# A minibinder on the strand edge of a META domain

The starting design is a 79-residue minibinder modeled against a META domain-containing protein from Cypionkella sp. Its second strand pairs with an exposed target strand, and its second helix lies across the neighboring sheet.

Target: MKKLVLIAALLAGCVETATAGDPSSAFNTGDWLLATVDGKPVDWQATLNLGDKGKFSGQAPCNRYFGALDHSGDELTLGPIGATRMMCLQVKGEAEYFALLQGIDHISASEGELELSGAGHTLMFQQPIP

Starting binder: NDEDEPGIYRFDFKFYGKDENGEPYSEDVIFIVKAKNKKKAKEYRKEMEKMFKEYSSEYLSEEELEELLEDFFEYVRSN

Predicted structure:
Amino acid sequence: MKKLVLIAALLAGCVETATAGDPSSAFNTGDWLLATVDGKPVDWQATLNLGDKGKFSGQAPCNRYFGALDHSGDELTLGPIGATRMMCLQVKGEAEYFALLQGIDHISASEGELELSGAGHTLMFQQPIP
Amino acid sequence: NDEDEPGIYRFDFKFYGKDENGEPYSEDVIFIVKAKNKKKAKEYRKEMEKMFKEYSSEYLSEEELEELLEDFFEYVRSN
Repeated sequence: MKKLVLIAALLAGCVETATAGDPSSAFNTGDWLLATVDGKPVDWQATLNLGDKGKFSGQAPCNRYFGALDHSGDELTLGPIGATRMMCLQVKGEAEYFALLQGIDHISASEGELELSGAGHTLMFQQPIP
Repeated sequence: NDEDEPGIYRFDFKFYGKDENGEPYSEDVIFIVKAKNKKKAKEYRKEMEKMFKEYSSEYLSEEELEELLEDFFEYVRSN
């Protein structure tokens, strides 16, 4: 009886952020695929992995990239980006993507969606929802 | 040029070492870092170059590059 009430009442108070916006759910879940920048689809590709504690990695339009991050609650800072230089026929979007990552100061995650924002920009990443 | 220009700075380095068979190996590496001005960016470049010289080892692994980036981030936080 009181245990059944705990499901709705307690989770409702925490669910507003934890179910929809718990940033810890973004970590150790594999690659996140970039879907939009400032609400608009991009015509280039990038992935982001937050799988290792305190580290990020991924695939930019040309190069794989790596770095360390600071995370506390819904605050996220990506440190300097390192990449190995590849010879690519096209690198459209890569410099813009790296610059966007350097401006990030906020993280929010929910089922199949990851939002990074900062410096007046918002990046939305996606994963398949099981 | 303008030391009061905040921005995103790119450093291009070439890492030199040896692979696991002792053969000469090199890799082009790019670093992207935010700095509050050009003077600070020059300081960051010098520190990164110094750190890079310490990695003249048998080979540059992904793990070693990640360690270098973590150490460099700690330097940036403190400077």

Binder D28, I30 and I32 make backbone hydrogen bonds to target R85, A83 and I81. All structures and binding effects here are computed, and none has been tested experimentally. Each round modifies the template, the best design so far. Residues are the binder's unless labeled as the target's.

## The paired strand and adjoining helix

Round 1 tries I30->M, I32->Q, K34->E and F72->M. The original side chains touch target R85, I81/F98, Q102 and P80, respectively. The variant ranks far worse, with no reliable pose. Polar glutamine may suit the hydrophobic I81/F98 patch poorly, but any of these substitutions could be responsible.

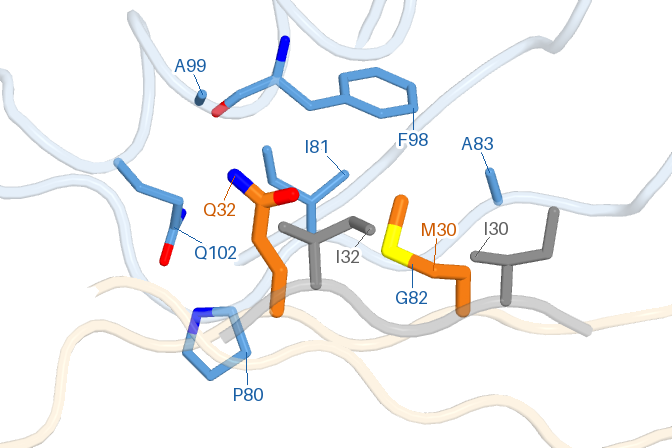
I32->Q and I30->M overlaid on the earlier pose near target I81, A83 and F98, with old side chains gray, new ones orange and target residues blue. Throughout, dashed lines are the polar contacts of just the one model drawn; the text counts only contacts that most of the models share.

Round 2 brings E62->L, L69->M and F73->S. E62 and L69 touch target F66, while F73 covers target A68–D70, T77, G79 and P80. The ranking hardly moves. L62 and S73 make only faint contact, but M69 reaches target P80 and I81, perhaps compensating for the missing ring.

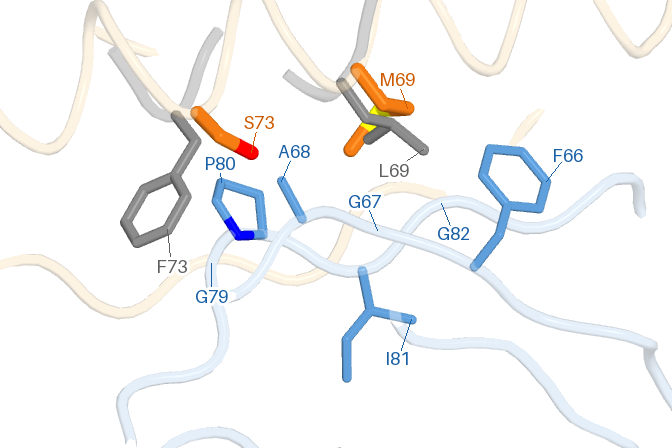
L69->M and F73->S beside target F66, A68 and P80.

Round 3 combines V29->T, L65->S and V76->T. L65 rests on target F66, and the valines graze target A83 and P80. This ranks far worse. The pose shifts, bringing T29 to target F66 and S65 to target L6. Polar hydroxyls may be poor replacements for this hydrophobic packing.

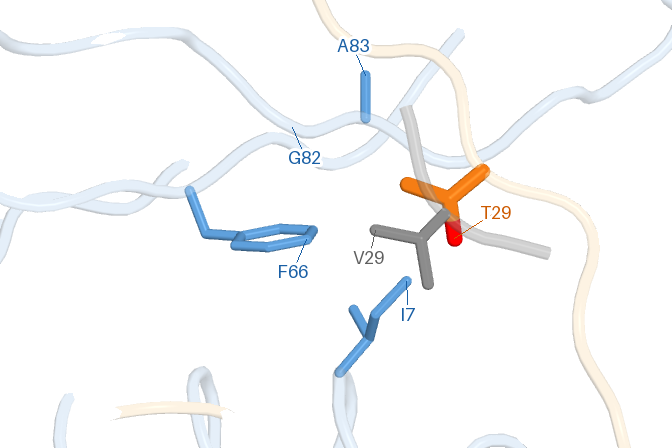
V29->T near target F66 and A83, with the old binder overlaid on the new pose.

In round 4 come D12->Q, E27->L, I30->L and F31->I. D12 brushes target R85, and the others touch target T84, R85 and G82, respectively. The result ranks worse. In a shifted pose, Q12 meets target R85, L30 leaves it and I31 only skims the target strand. Thinner strand packing is a plausible cause.

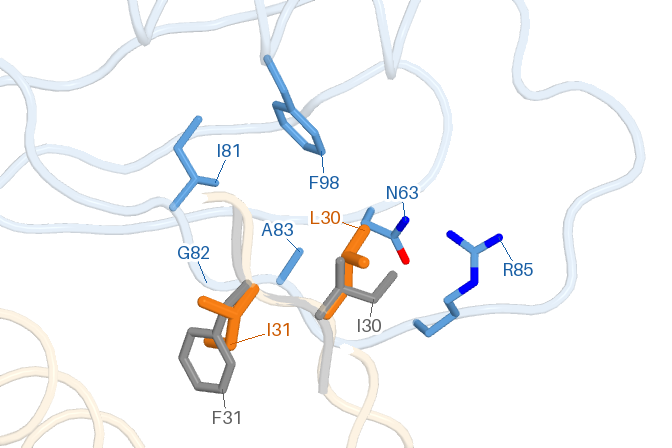
I30->L and F31->I along target I81–A83 and R85.

Round 5 introduces E62->F, E70->V and F73->Y, replacing residues on target F66, A68 and the patch around P80. It ranks better and becomes the template. F62 stays on target F66, and V70 grazes target A68. Y73 keeps most of the ring contacts and hydrogen-bonds to target D70, a likely contributor, since tyrosine offers a donor that phenylalanine lacks.

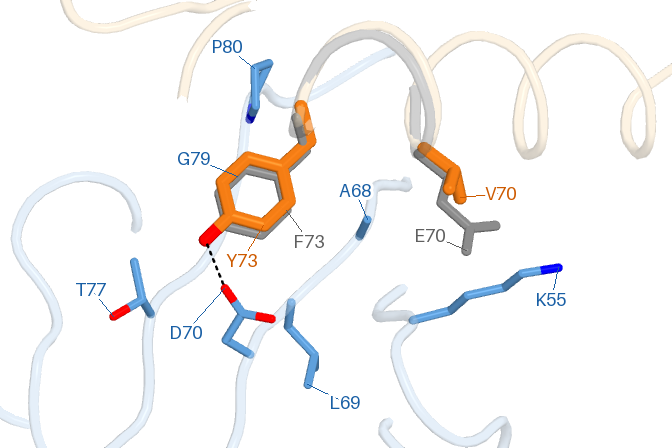
F73->Y and E70->V near target A68, D70 and P80.

## The patch around target F98

Round 6 tests Y16->K, I30->F, L69->A and R77->K. Y16 has no stable contact, I30 touches target R85, L69 touches target F66 and P80, and R77 pairs with target D70. The design ranks better, so all four are kept. K77 preserves the salt bridge, and A69 retains target F66. F30 spans target N63, A83, R85 and F98, suggesting that its ring fills space isoleucine left empty.

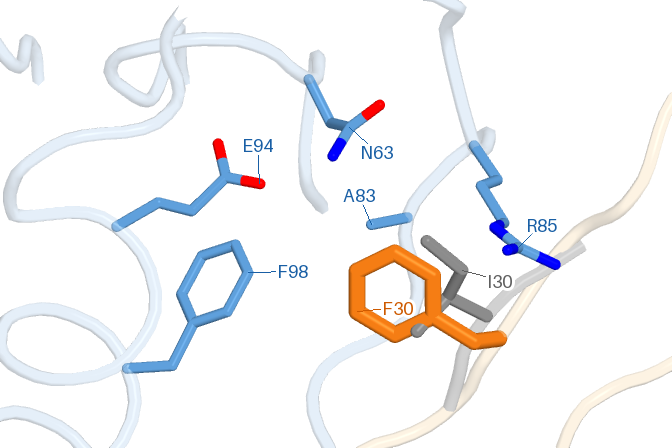
I30->F among target N63, A83, R85 and F98.

Round 7 makes E27->K, I32->T and V70->E. E27 skims target T84, I32 contacts target I81 and F98, and V70 contacts target K55 and A68. It ranks about the same, and the template stays. K27 meets target T84, while E70 keeps target A68. T32 holds the backbone bond and target F98, so a smaller beta-branched residue seems tolerable.

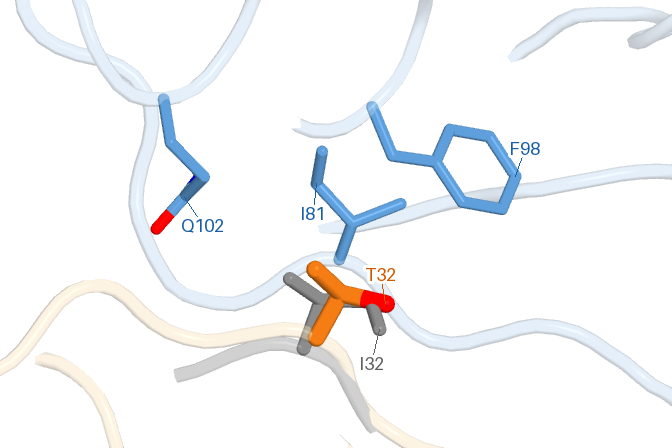
I32->T beside target I81, F98 and Q102.

Round 8 uses D28->E, K34->L, E54->P and L65->N. D28 bonds to target R85, K34 bonds to target Q102's backbone, L65 touches target F66 and E54 has no lasting contact. It ranks far worse, and no dependable pose emerges. Leucine cannot donate lysine's side-chain hydrogen bond, and proline could disrupt the first helix.

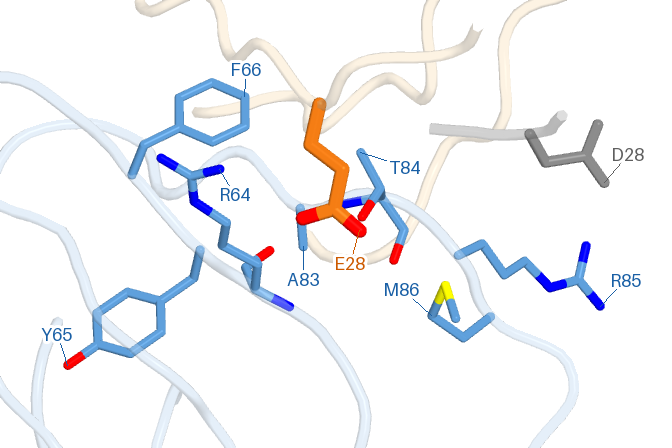
D28->E overlaid on the earlier pose near target T84 and R85.

Next, round 9 tries F31->Y, V33->I, E54->K and D71->E. F31 lies on target F66 and G82, and V33 on target P80; the others make no consistent contact. This one ranks worse. Y31 and I33 keep those partners, but I32 loses its packing on target I81 and K34 its bond to target Q102's backbone. Added bulk may unsettle the strand.

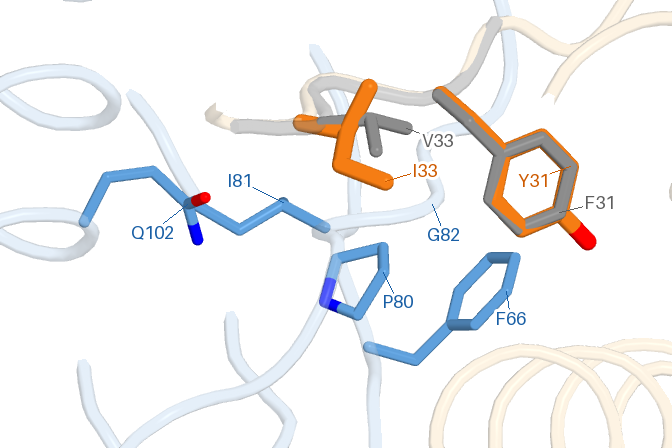
F31->Y and V33->I near target F66, P80 and G82.

Round 10 combines F30->T and I32->W, whose original side chains share target F98, with M51->K and E67->F away from the contacts. The outcome ranks far worse. W32 reaches target A83 and F98, and F67 grazes target K55, but T30 keeps only its backbone bond. Tryptophan apparently cannot make up for the lost ring, though burying K51 could also hurt the fold.

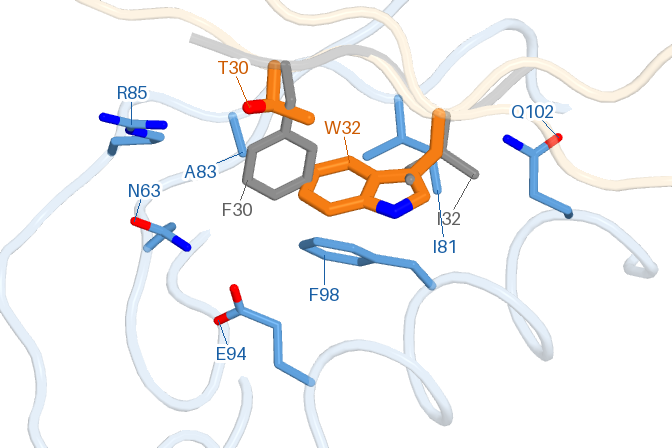
F30->T and I32->W around target A83, F98 and Q102.

Round 11 applies I8->S, D28->N, K34->T and Y73->I, at contacts with target A99, R85, Q102 and the D70/P80 patch, respectively. It ranks far worse and yields no convincing pose. Every K34 replacement has ended this way, hinting that lysine matters, although none was tested alone.

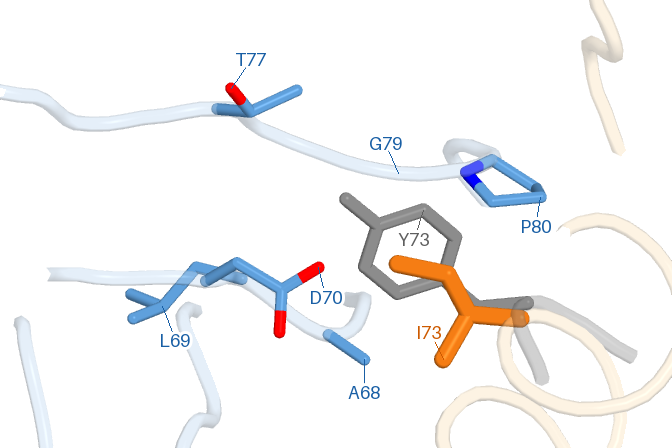
Y73->I near target A68, D70 and P80.

In round 12, F30->W and L65->V alter contacts with target F98 and F66, while M51->F and E54->Q change noncontacting residues. The variant ranks far worse. W30 packs only against target R85, V65 loses the target, and Y73 loosens. The indole may be too large for the space phenylalanine occupies.

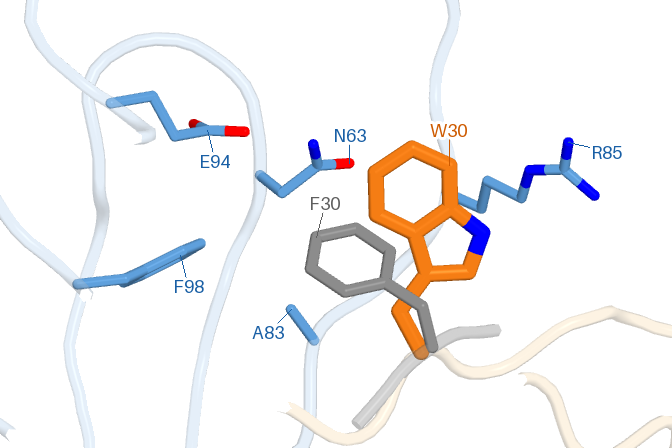
F30->W beside target N63, R85 and F98.

Round 13 changes the strand with E27->T, D28->Y, F30->M and F31->T, whose original residues face target T84, R85, N63/F98 and F66/G82. It ranks worse. Y28 and M30 keep their backbone bonds, but T27 loses contact, M30 packs only on target A83 and T31 merely brushes the surface. Backbone pairing probably needs support from the rings.

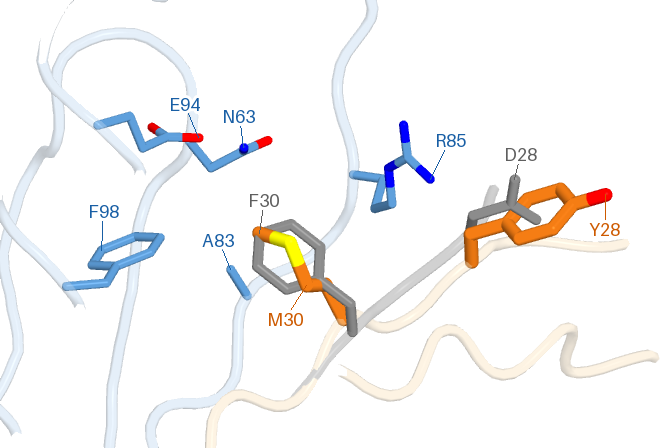
F30->M and D28->Y near target A83, R85 and F98.

Round 14 tries E3->D at a noncontacting loop position, F30->V at the target F98 patch and E66->K against target F66. Here the design ranks worse. K66 gains a salt bridge to target D52, yet V30 packs only on target R85. Valine seems too short to span the patch.

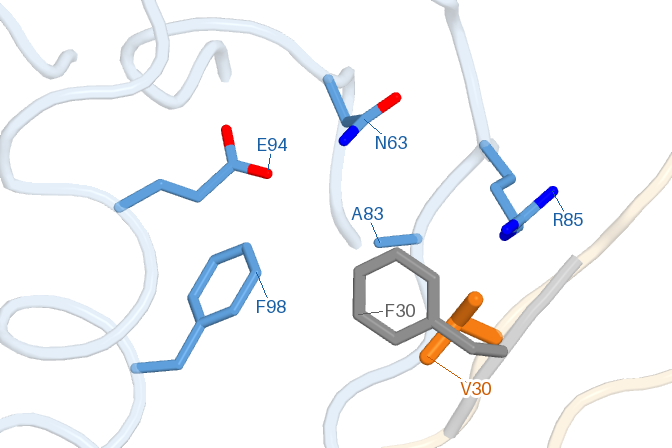
F30->V near target N63, R85 and F98.

## The helix over target F66 and P80

Round 15 introduces E54->D, L60->A, F62->Q and F72->I. The first two positions lack stable contacts, F62 touches target R64 and F66, and F72 touches target P80. This ranks better and becomes the template. Q62 makes only light contact, I72 keeps target P80, and F31 gains target P80 and I81. The strand may sit more snugly, but the contacts don't clearly explain the gain.

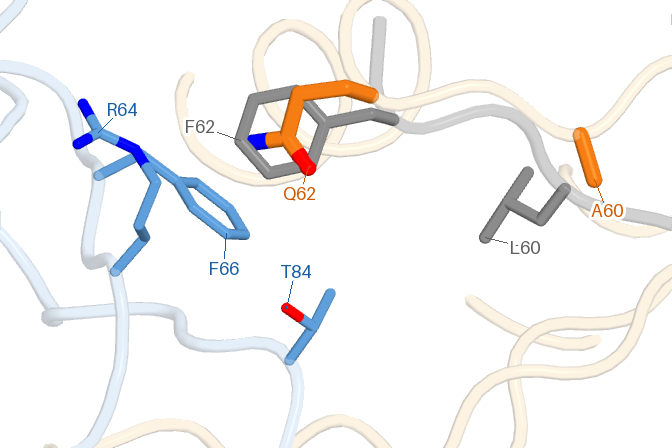
F62->Q and L60->A near target R64, F66 and T84.

Round 16 adds Y55->L, away from the contacts, to Q62->F and I72->F, at target F66 and P80. The ranking is essentially unchanged, so the template stands. Both rings pack on those partners, while D28 loses a salt bridge to target R85 and F31 loses target P80. Neither ring appears essential.

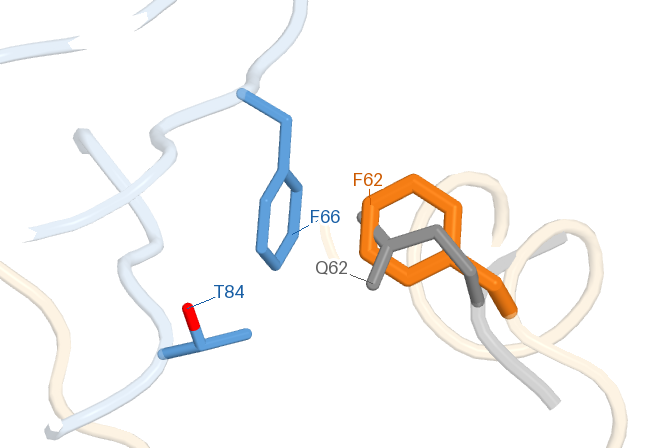
Q62->F beside target F66 and T84.

## What the target wants

The best design is the round 15 template, which also carries the substitutions from rounds 5 and 6. It ranks far better than the start, with a confidently predicted interface.

Final binder: NDEDEPGIYRFDFKFKGKDENGEPYSEDVFFIVKAKNKKKAKEYRKEMEKMFKDYSSEYASQEELEELAVDIYEYVKSN

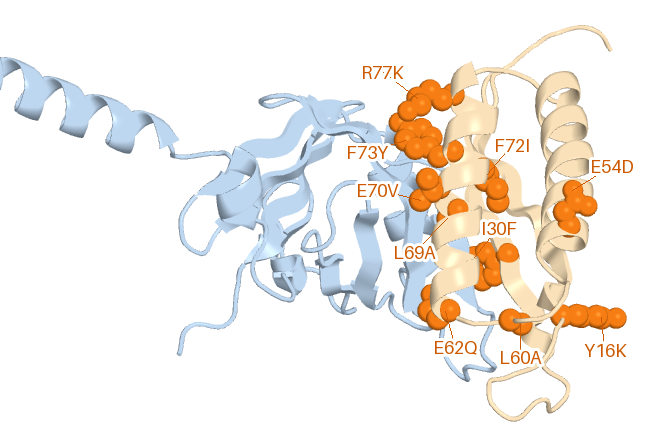
The final complex, with the target pale blue, the binder pale orange and side chains that differ from the start as orange spheres.

The predictions favor a strand paired through binder positions 28, 30 and 32 to target R85, A83 and I81. They prefer phenylalanine at 30, bridging target N63 and F98, and again at 31, over target G82. Position 32 suits isoleucine or threonine. Aspartate at 28 complements target R85, and lysine at 34 is worth keeping beside target Q102.

On the helix, the models favor leucine at 65 against target F66 and a hydrophobic residue at 72 against target P80. Tyrosine at 73 and a positive charge at 77 suit target D70, while 62, 69 and 70 are more permissive.

Substitutions always came in groups, so individual preferences remain inferences. With that caveat, the predictions argue against smaller or bulkier replacements for F30 and F31, against replacing K34, and against short or polar side chains at 65.